# Substitutions in an antibody Fv against ribosomal protein bS20

Target, small ribosomal subunit protein bS20 from the PVC group: MPTSNSAKKRLRTSLKRRAMNRAGKSRLKTSEAHLDDAIKSGNRDGVTSALSRCFSDLDKAAKKGTIHPNKADRKKSRLAARVARLVK

Starting Fv: VH: DVQLQESGPGLVKPSQSLSLTCSVTGYSSTSGDTTNWIRQFPGNKLEWMGYILIFGFKKYNPSLKNRVSITRDTSKNQFFLKLNSVTAEDTARYYCTRMNDPISYWGQGTLVTVSA VL: DIVMTQSQKFMSTSVGDRVSITCKASQNIGRFLAWYQQKPGQSPKLLIYSASSRYTGVPDRFTGSGSGTDFTLTINNMKSEDLADYFCQQSFGWTITFGAGTKLELK

Co-folded model of the target and the binder:
């Protein structure tokens, strides 16, 4: 239980960060869903644009601390591998 | 916004390799940042040769029978075309392009003549 | 590969005319079709993307139509600066293919 003004401030900051992290994770899910839709349509420009958006959102999430940079890199690698199978 | 400039030798002997550089300057969109090589033959026919995607995957025109290679140097924002075992039929104007619907940027093109 | 066919190699026209240039795809490509204009000594320039959307700065007299396999570029009130080669390009597949082009000439 917080017992000081410094501890209470840290709790408020932690709650704000949790809310920002939930919003950032929802944005990641939205961009990946757009990639899924583009892959189903089979359109090259749509797939490359949606993949680029996924990478951008993952990089932003890692910079903000929403996800660990290693998790962002691994996800980018997996998404790129999905698209690479289409390009072959 | 974005400018592309092709450079390289204008004359190449048969059976040798053609090597070209595309230098990209200016601000560019990050979405779908795909760099292509496209050539235009005498008589104006356009042929896509291949591209490299922002994450480094490449696709080549199968008609070039694996003679083509596209690479990049991201630190210099440069893209490279190599075409092996050239013949007179490879004489064309070579363009590098950046295409991401609705964006389509083309270089000025460089003429390459293959002649003995 | 998706083959793009422009059956008209040359078209004779006059200033003020309405001109229609056709392009046929060898398979259904939806609306993933672009039109390019190329004037002598210049690089190709995008006119139309997504079958019917005009690129920035393209005059209203250029219109694109069609979907699936049959596409048309129409120039209303043709002007002398519109004398050029016109190419269609599919943007559907993982390869890129162009039509052979249509050259617009004065009568």
């Amino acid at each position: 239980m917080p017992t000081s003004n410094s501890a209470k401030k840290r709790l408020r900051t932690s709650l704000k960060r949790r809310a920002m992290n939930r919003a950032g994770k929802s944005r990641l899910k939205t961009s990946e869903a757009h990639l899924d839709d583009a892959i189903k349509s089979g359109n090259r420009d749509g797939v490359t644009s949606a993949l680029s958006r996924c990478f951008s959102d993952l990089d932003k999430a890692a910079k903000k601390g929403t996800i660990h940079p290693n998790k962002a890199d691994r996800k980018k690698s997996r998404l790129a591998a999905r698209v690479a199978r289409l390009v072959k | 916004d974005v400018q592309l400039q092709e450079s390289g030798p204008g004359l190449v002997k048969p059976s040798q390799s053609l090597s070209l550089t595309c230098s990209v300057t200016g601000y560019s969109s990050t979405s779908g940042d795909t760099t292509n090589w496209i050539r235009q033959f005498p008589g104006n026919k356009l042929e896509w040769m291949g591209y490299i995607l922002i994450f480094g995957f490449k696709k080549y025109n199968p008609s070039l029978k694996n003679r083509v290679s596209i690479t990049r140097d991201t630190s210099k924002n440069q893209f490279f075309l190599k075409l092996n075992s050239v013949t007179a039929e490879d004489t064309a104007r070579y363009y590098c392009t950046r295409m991401n619907d609705p964006i389509s940027y083309w270089g000025q093109g460089t003429l390459v003549t293959v002649s003995a | 590969d998706i083959v793009m066919t422009q059956s008209q190699k040359f078209m004779s026209t006059s200033v003020g005319d309405r001109v229609s240039i056709t392009c046929k795809a060898s398979q259904n490509i939806g609306r993933f079709l672009a039109w390019y204009q190329q004037k002598p000594g210049q690089s190709p320039k995008l006119l139309i993307y997504s079958a019917s959307s005009r690129y920035t700065g393209v005059p209203d007299r250029f219109t694109g139509s069609g979907s699936g396999t049959d596409f048309t570029l129409t120039i209303n009130n043709m002007k002398s600066e519109d004398l050029a080669d016109y190419f269609c390009q599919q943007s559907f597949g993982w390869t890129i293919t162009f039509g052979a082009g249509t050259k617009l000439e004065l009568k």

The site considered here was mostly helical. It included a turn at G42 and N43, the charged R44 and D45, and a largely nonpolar surface formed by V47, L51, F55, A80, V83, A84, L86 and V87.

Binder residues are marked VH or VL, unmarked residues belong to the target, and numbering is sequential along each chain. All structures and binding changes were computed predictions, not observations.

## Step 1

The VH F55Y and VL W94F changes seemed to hurt predicted binding. One added a hydroxyl and the other shrank an aromatic side chain. Neither the starting Fv nor the variant could be placed reliably on the target, so contacts offered no explanation. The starting Fv remained the incumbent.

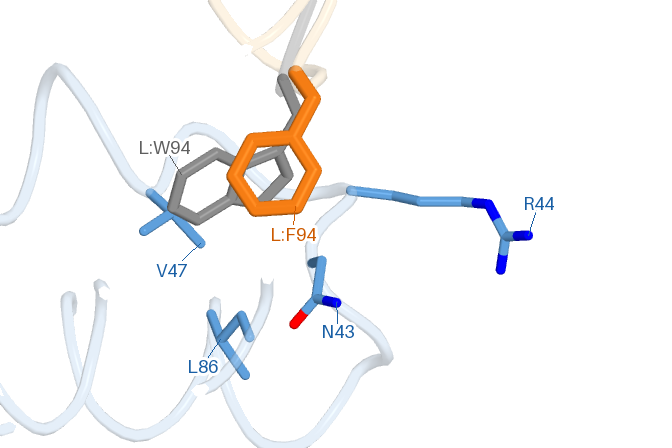
VL W94F overlaid near target N43, R44, V47 and L86, with the old side chain gray, the new one orange and target residues blue. Only one of the repeated predictions is pictured each time, with dashes for its possible hydrogen bonds; only those that persist from model to model count as bonds in the text.

## Step 2

As a result of VH Y51Q and VH N100Y, predicted affinity decreased. The pair removed a ring from CDR-H2 and added one to CDR-H3. There was still no dependable binding geometry to interpret, and both were dropped.

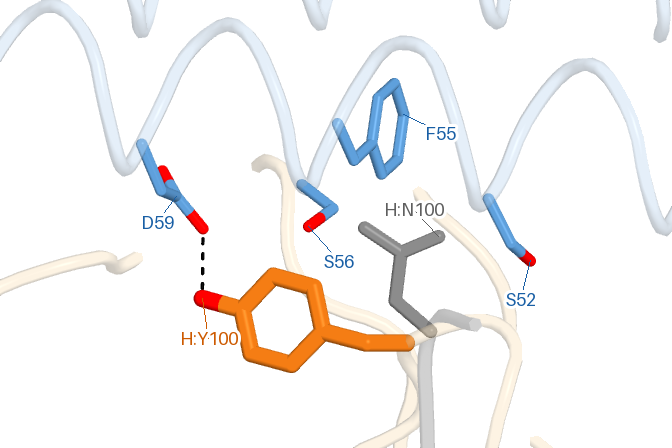
VH N100Y overlaid near target S52, F55, S56 and D59.

## Step 3

For the variant with VH F55Y, VL F32A and VL S91D, binding was expected to be weaker than the incumbent's. VL lost a ring and gained a negative charge, but the Fv's placement stayed uncertain and the cause unknown. Nothing was kept.

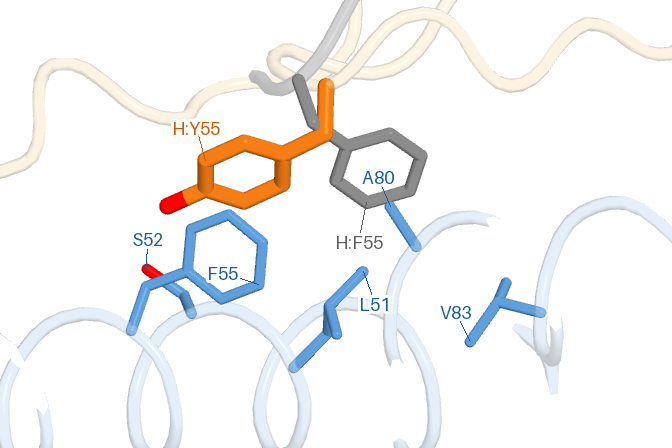
VH F55Y with target L51, S52, F55, A80 and V83.

## Step 4

The likely effect of VH S31G, VH F57I and VL W94F was stronger binding in the model, and this variant became the incumbent.

The Fv now took a definite position. VH I57 lay against V83, A84 and V87, and VL F94 against G42, R44, L86 and V87, while VH G31 only grazed S52. Smaller hydrophobic side chains may have fitted this aliphatic helix face better. No single substitution could be credited, and VL W94F had also been part of the losing pair in step 1.

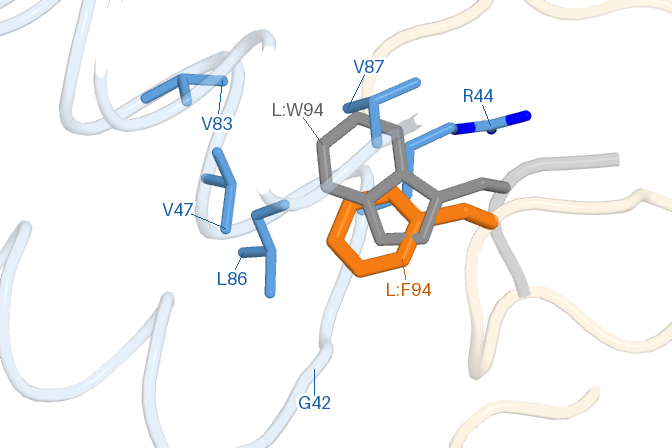
VL W94F with target G42, R44, V47, V83, L86 and V87.

## Step 5

The VH I54V, VH I57P and VL F94Y changes seemed to hurt predicted binding badly and were discarded. The Fv no longer settled in a clear position. VH I54 had rested on T48 and S52, and the other two residues had met the patch around V87. A shorter side chain, a backbone-constraining proline or a hydroxyl among nonpolar groups could each have disturbed that fit.

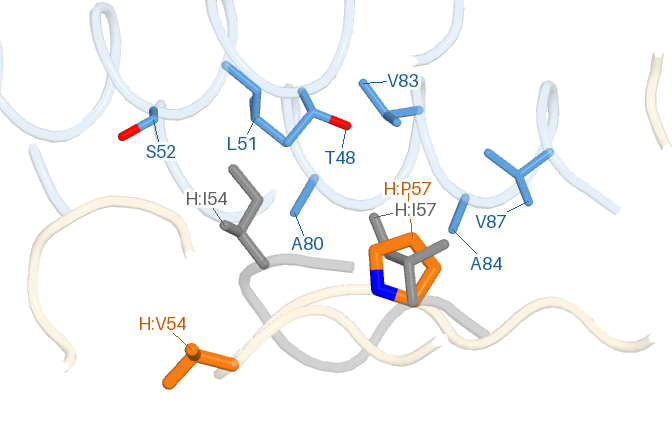
VH I57P and VH I54V overlaid near target T48, S52, V83, A84 and V87.

## Step 6

As a result of VH G31P, VL S91D and VL F94I, predicted affinity fell sharply, and the incumbent stood. No reliable complex emerged. VL S91 had brushed N43 and D45, so an aspartate there may have been repelled by D45. Losing the VL F94 ring or stiffening CDR-H1 could also have contributed.

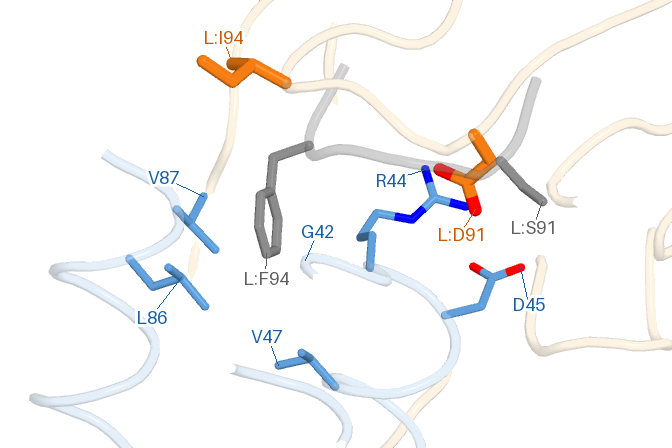
VL F94I and VL S91D overlaid near target G42, R44, D45, L86 and V87.

## Step 7

For the VH Y51S and VL I96V variant, binding was expected to be on par with the incumbent's, and neither substitution was kept. Serine gave up the contact between VH Y51 and R44, while VL V96 skimmed R44 as isoleucine had. The VL F92 backbone gained a hydrogen bond to N43. Either the tyrosine contributed little or the new bond offset its loss.

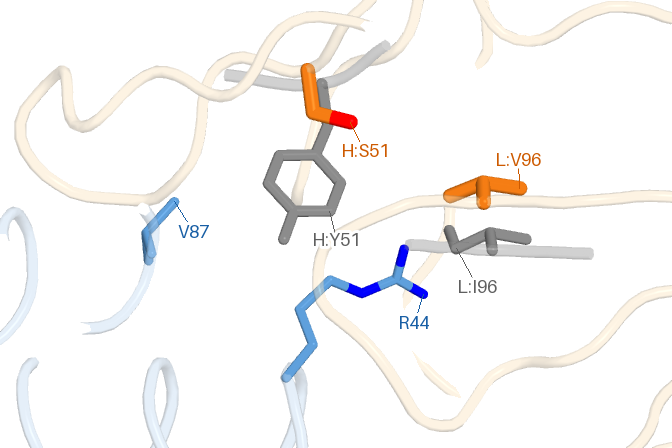
VH Y51S and VL I96V with target R44 and V87.

## Step 8

The predicted effect of VH D33L, VH L53H and VH F55L was much weaker binding, so all were dropped. The variant lacked a trustworthy binding mode. VH L53 had leaned on R44 and VH F55 on target L51 and F55, whereas VH D33 had no consistent partner. Disrupted CDR-H2 packing was a plausible cause.

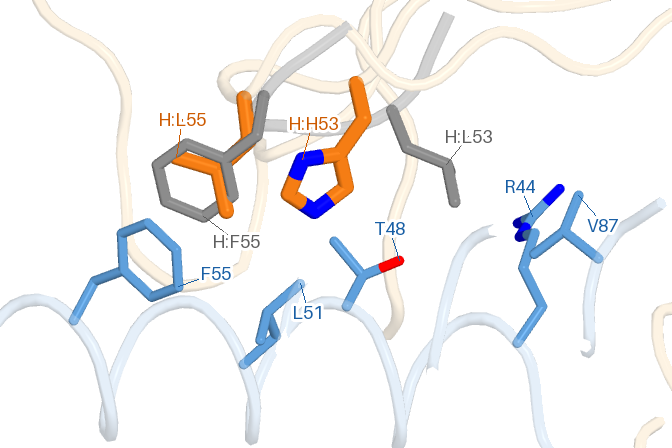
VH F55L and VH L53H overlaid near target R44, T48, L51 and F55.

## Step 9

The VH Y51V, VH I57V and VL S91V changes seemed to do great harm to predicted binding and were rejected. The Fv's position again became uncertain. Since VH Y51 had been replaceable in step 7, suspicion fell more on shortening VH I57 against V83, A84 and V87, or on placing a nonpolar group beside N43 and D45. Neither was tested alone.

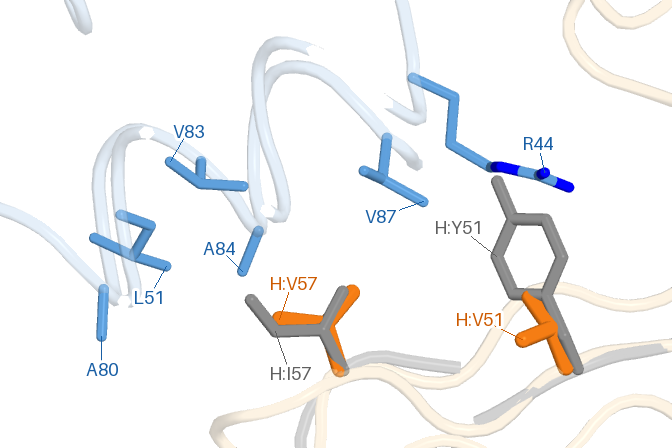
VH I57V and VH Y51V overlaid near target R44, V83, A84 and V87.

## Step 10

As a result of VH L53M, VH D101N and VL G30K, predicted affinity increased, and all three were carried forward.

VH D101 had held a negative charge close to D45. Asparagine, similar in size but neutral, lay against D45 and hydrogen-bonded to it through both side chain and backbone. VL K30 reached the S41 backbone with a hydrogen bond, where glycine had made no lasting contact. VH residue 53 moved from R44 to T48, and VL F32 met G42. Relief of charge repulsion probably helped, though its share could not be separated.

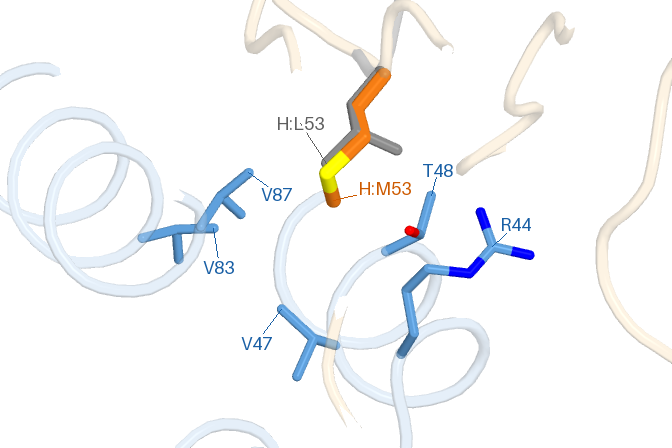
VH L53M with target R44, V47, T48, V83 and V87.

## Step 11

For the VH F55Y and VL I96T variant, binding was expected to be stronger than the incumbent's, and both were kept.

The VH ring stayed on target F55 but exchanged L51 and S52 for S77 and A80. VH I54 also reached target F55, and VH I57 reached A80. VL T96 lost isoleucine's faint contact with R44, while the VL S91 backbone bonded to N43. These gains apparently outweighed the lost contacts of VH I54 with T48, VL K30 with S41 and VL F32 with G42. VH F55Y had appeared in losing variants in steps 1 and 3, suggesting that the surrounding residues mattered.

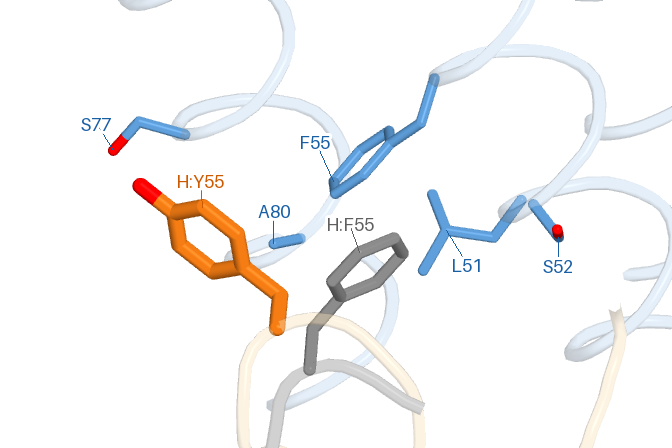
VH F55Y with target L51, S52, F55, S77 and A80.

## Step 12

The likely effect of VH T34D, VH K58T and VL G93L was weaker modelled binding, leaving the incumbent in place.

VH T34 had rested on R44 and hydrogen-bonded to T48, whereas aspartate formed a salt bridge with R44. VH residue 58 still just grazed V87. VL L93 lay against G42, and its backbone hydrogen bond moved there from R44. VL K30 regained S41, but VH N100 lost D45 and S49, and VL S91 lost its bond to N43. The salt bridge apparently could not repay these losses.

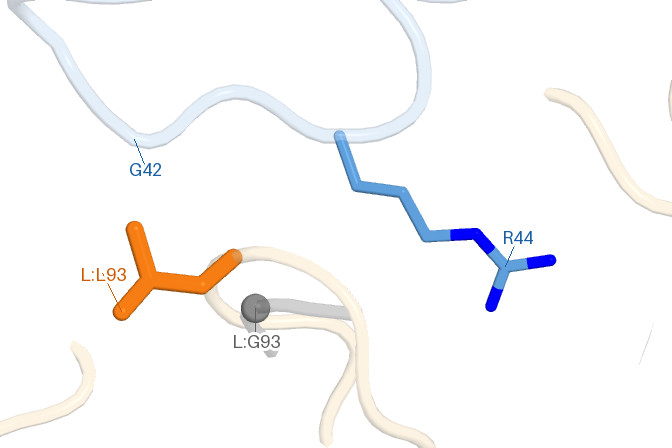
VL G93L with target G42 and R44.

## Step 13

The VH I57L, VH S104A and VL G93L changes seemed to hurt predicted binding severely, and none was kept.

VH L57 held V83 and A84 but lost A80 and V87. Nearby, VH I54 left target L51 and F55, and VH Y55 left S77. VH residue 104 had no stable contact in either form. VL L93 again bonded to G42, and VL K30, VL F32 and VL T96 gained contacts. With the losses concentrated in CDR-H2, leucine's different branching may have suited the helix less well than isoleucine's.

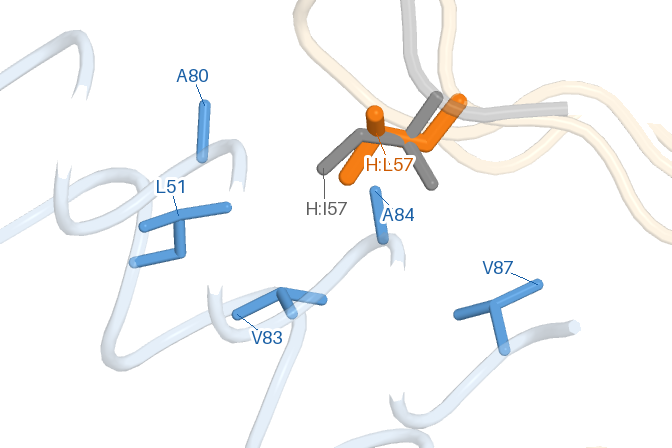
VH I57L with target L51, A80, V83, A84 and V87.

## Step 14

As a result of VH T34D and VL G93L, predicted affinity decreased, and the pair was dropped. This time VH D34 made no salt bridge and only brushed T48, giving up threonine's hydrogen bond and its contact with R44. VL L93 switched its backbone bond to G42. VH N101 gained contacts with D45 and VL K30 with S41, but VH I54 lost S52, and VH N100 again lost D45 and S49. A setback like that of step 12 therefore did not require VH K58T.

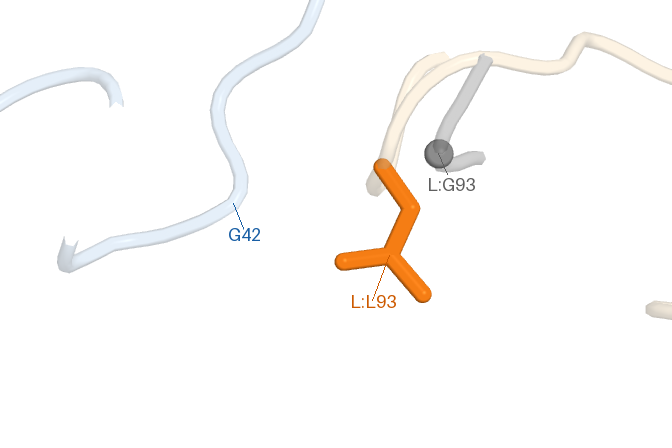
VL G93L with target G42.

## Step 15

For the VH P102D and VL G93L variant, binding was expected to be stronger than the incumbent's, and it became the new incumbent.

The Fv shifted on the target. VL L93 nestled against I39 and G42 and made backbone hydrogen bonds to both G42 and R44, where glycine had bonded only to R44. VH Y51 gained V87, VH I54 traded target L51 and F55 for T48, and VH Y55 traded S77 for L51.

VH D102 replaced a proline that had no steady contact and sat near the like-charged D45, which did not explain the gain. Removing proline may have let CDR-H3 relax into an arrangement that suited the leucine.

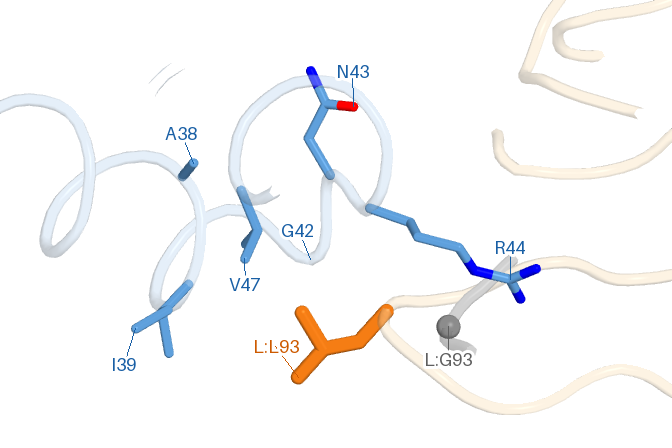
VL G93L with target A38, I39, G42, N43, R44 and V47.

## Step 16

The predicted effect of VH N101I, VL F32A and VL T95P was far weaker binding, and the incumbent stood. The variant could not be placed with confidence. VH N101 had hydrogen-bonded to N43 and D45, VL F32 had covered G42 and N43, and the VL T95 backbone had bonded to R44. Isoleucine lacks the amide, alanine the ring and proline the backbone NH, so each could have loosened the hold on this turn.

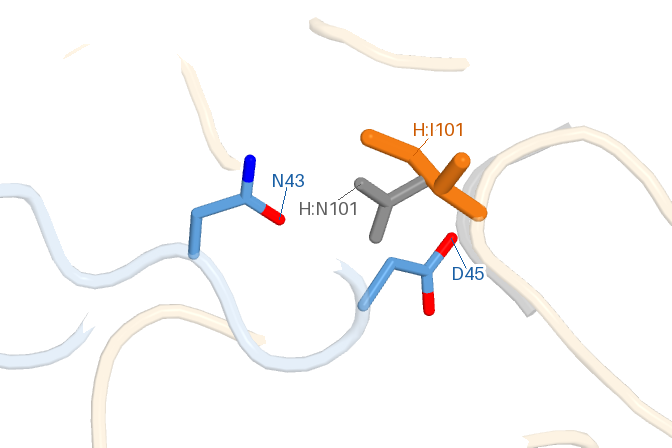
VH N101I overlaid near target N43 and D45.

## The final design and what the target favored

The best design came from step 15: VH: DVQLQESGPGLVKPSQSLSLTCSVTGYSSTGGDTTNWIRQFPGNKLEWMGYIMIYGIKKYNPSLKNRVSITRDTSKNQFFLKLNSVTAEDTARYYCTRMNNDISYWGQGTLVTVSA VL: DIVMTQSQKFMSTSVGDRVSITCKASQNIKRFLAWYQQKPGQSPKLLIYSASSRYTGVPDRFTGSGSGTDFTLTINNMKSEDLADYFCQQSFLFTTTFGAGTKLELK

It carried VH S31G, L53M, F55Y, F57I, D101N and P102D, together with VL G30K, G93L, W94F and I96T. Its predicted binding was far better than the starting Fv's, with moderate confidence in the interface.

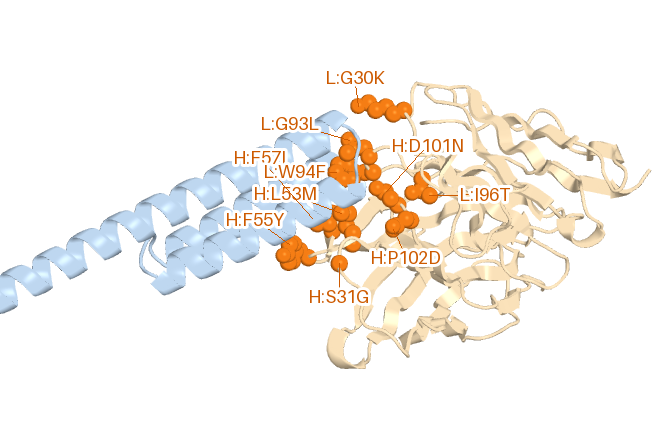
The whole final complex, with the target pale blue, the binder pale orange and side chains that differ from the start as orange spheres.

On the helices, the predictions favored closely fitting hydrophobic side chains. VH I57 covered V83, A84 and V87, and VH I54 met T48 and S52. Aromatic rings suited VH 55, against target L51, S52 and F55, and VL 94, against V47, L86 and V87.

Around the turn, they favored hydrogen bonds supported by packing. The neutral amide of VH N101 engaged N43 and D45, VL K30 reached the S41 backbone, and VL T95 and VL T96 bonded to R44. VL F32 supplied a ring over G42 and N43. Leucine at VL 93 was favored only alongside VH P102D.

The predictions disfavored variants that reshaped VH I57, removed the rings at VH 55, VL 32 or VL 94, made VH 101 nonpolar, put aspartate at VH 34 or VL 91, or added proline to the binding loops. Because substitutions always came in groups, these preferences are best read as applying to combinations.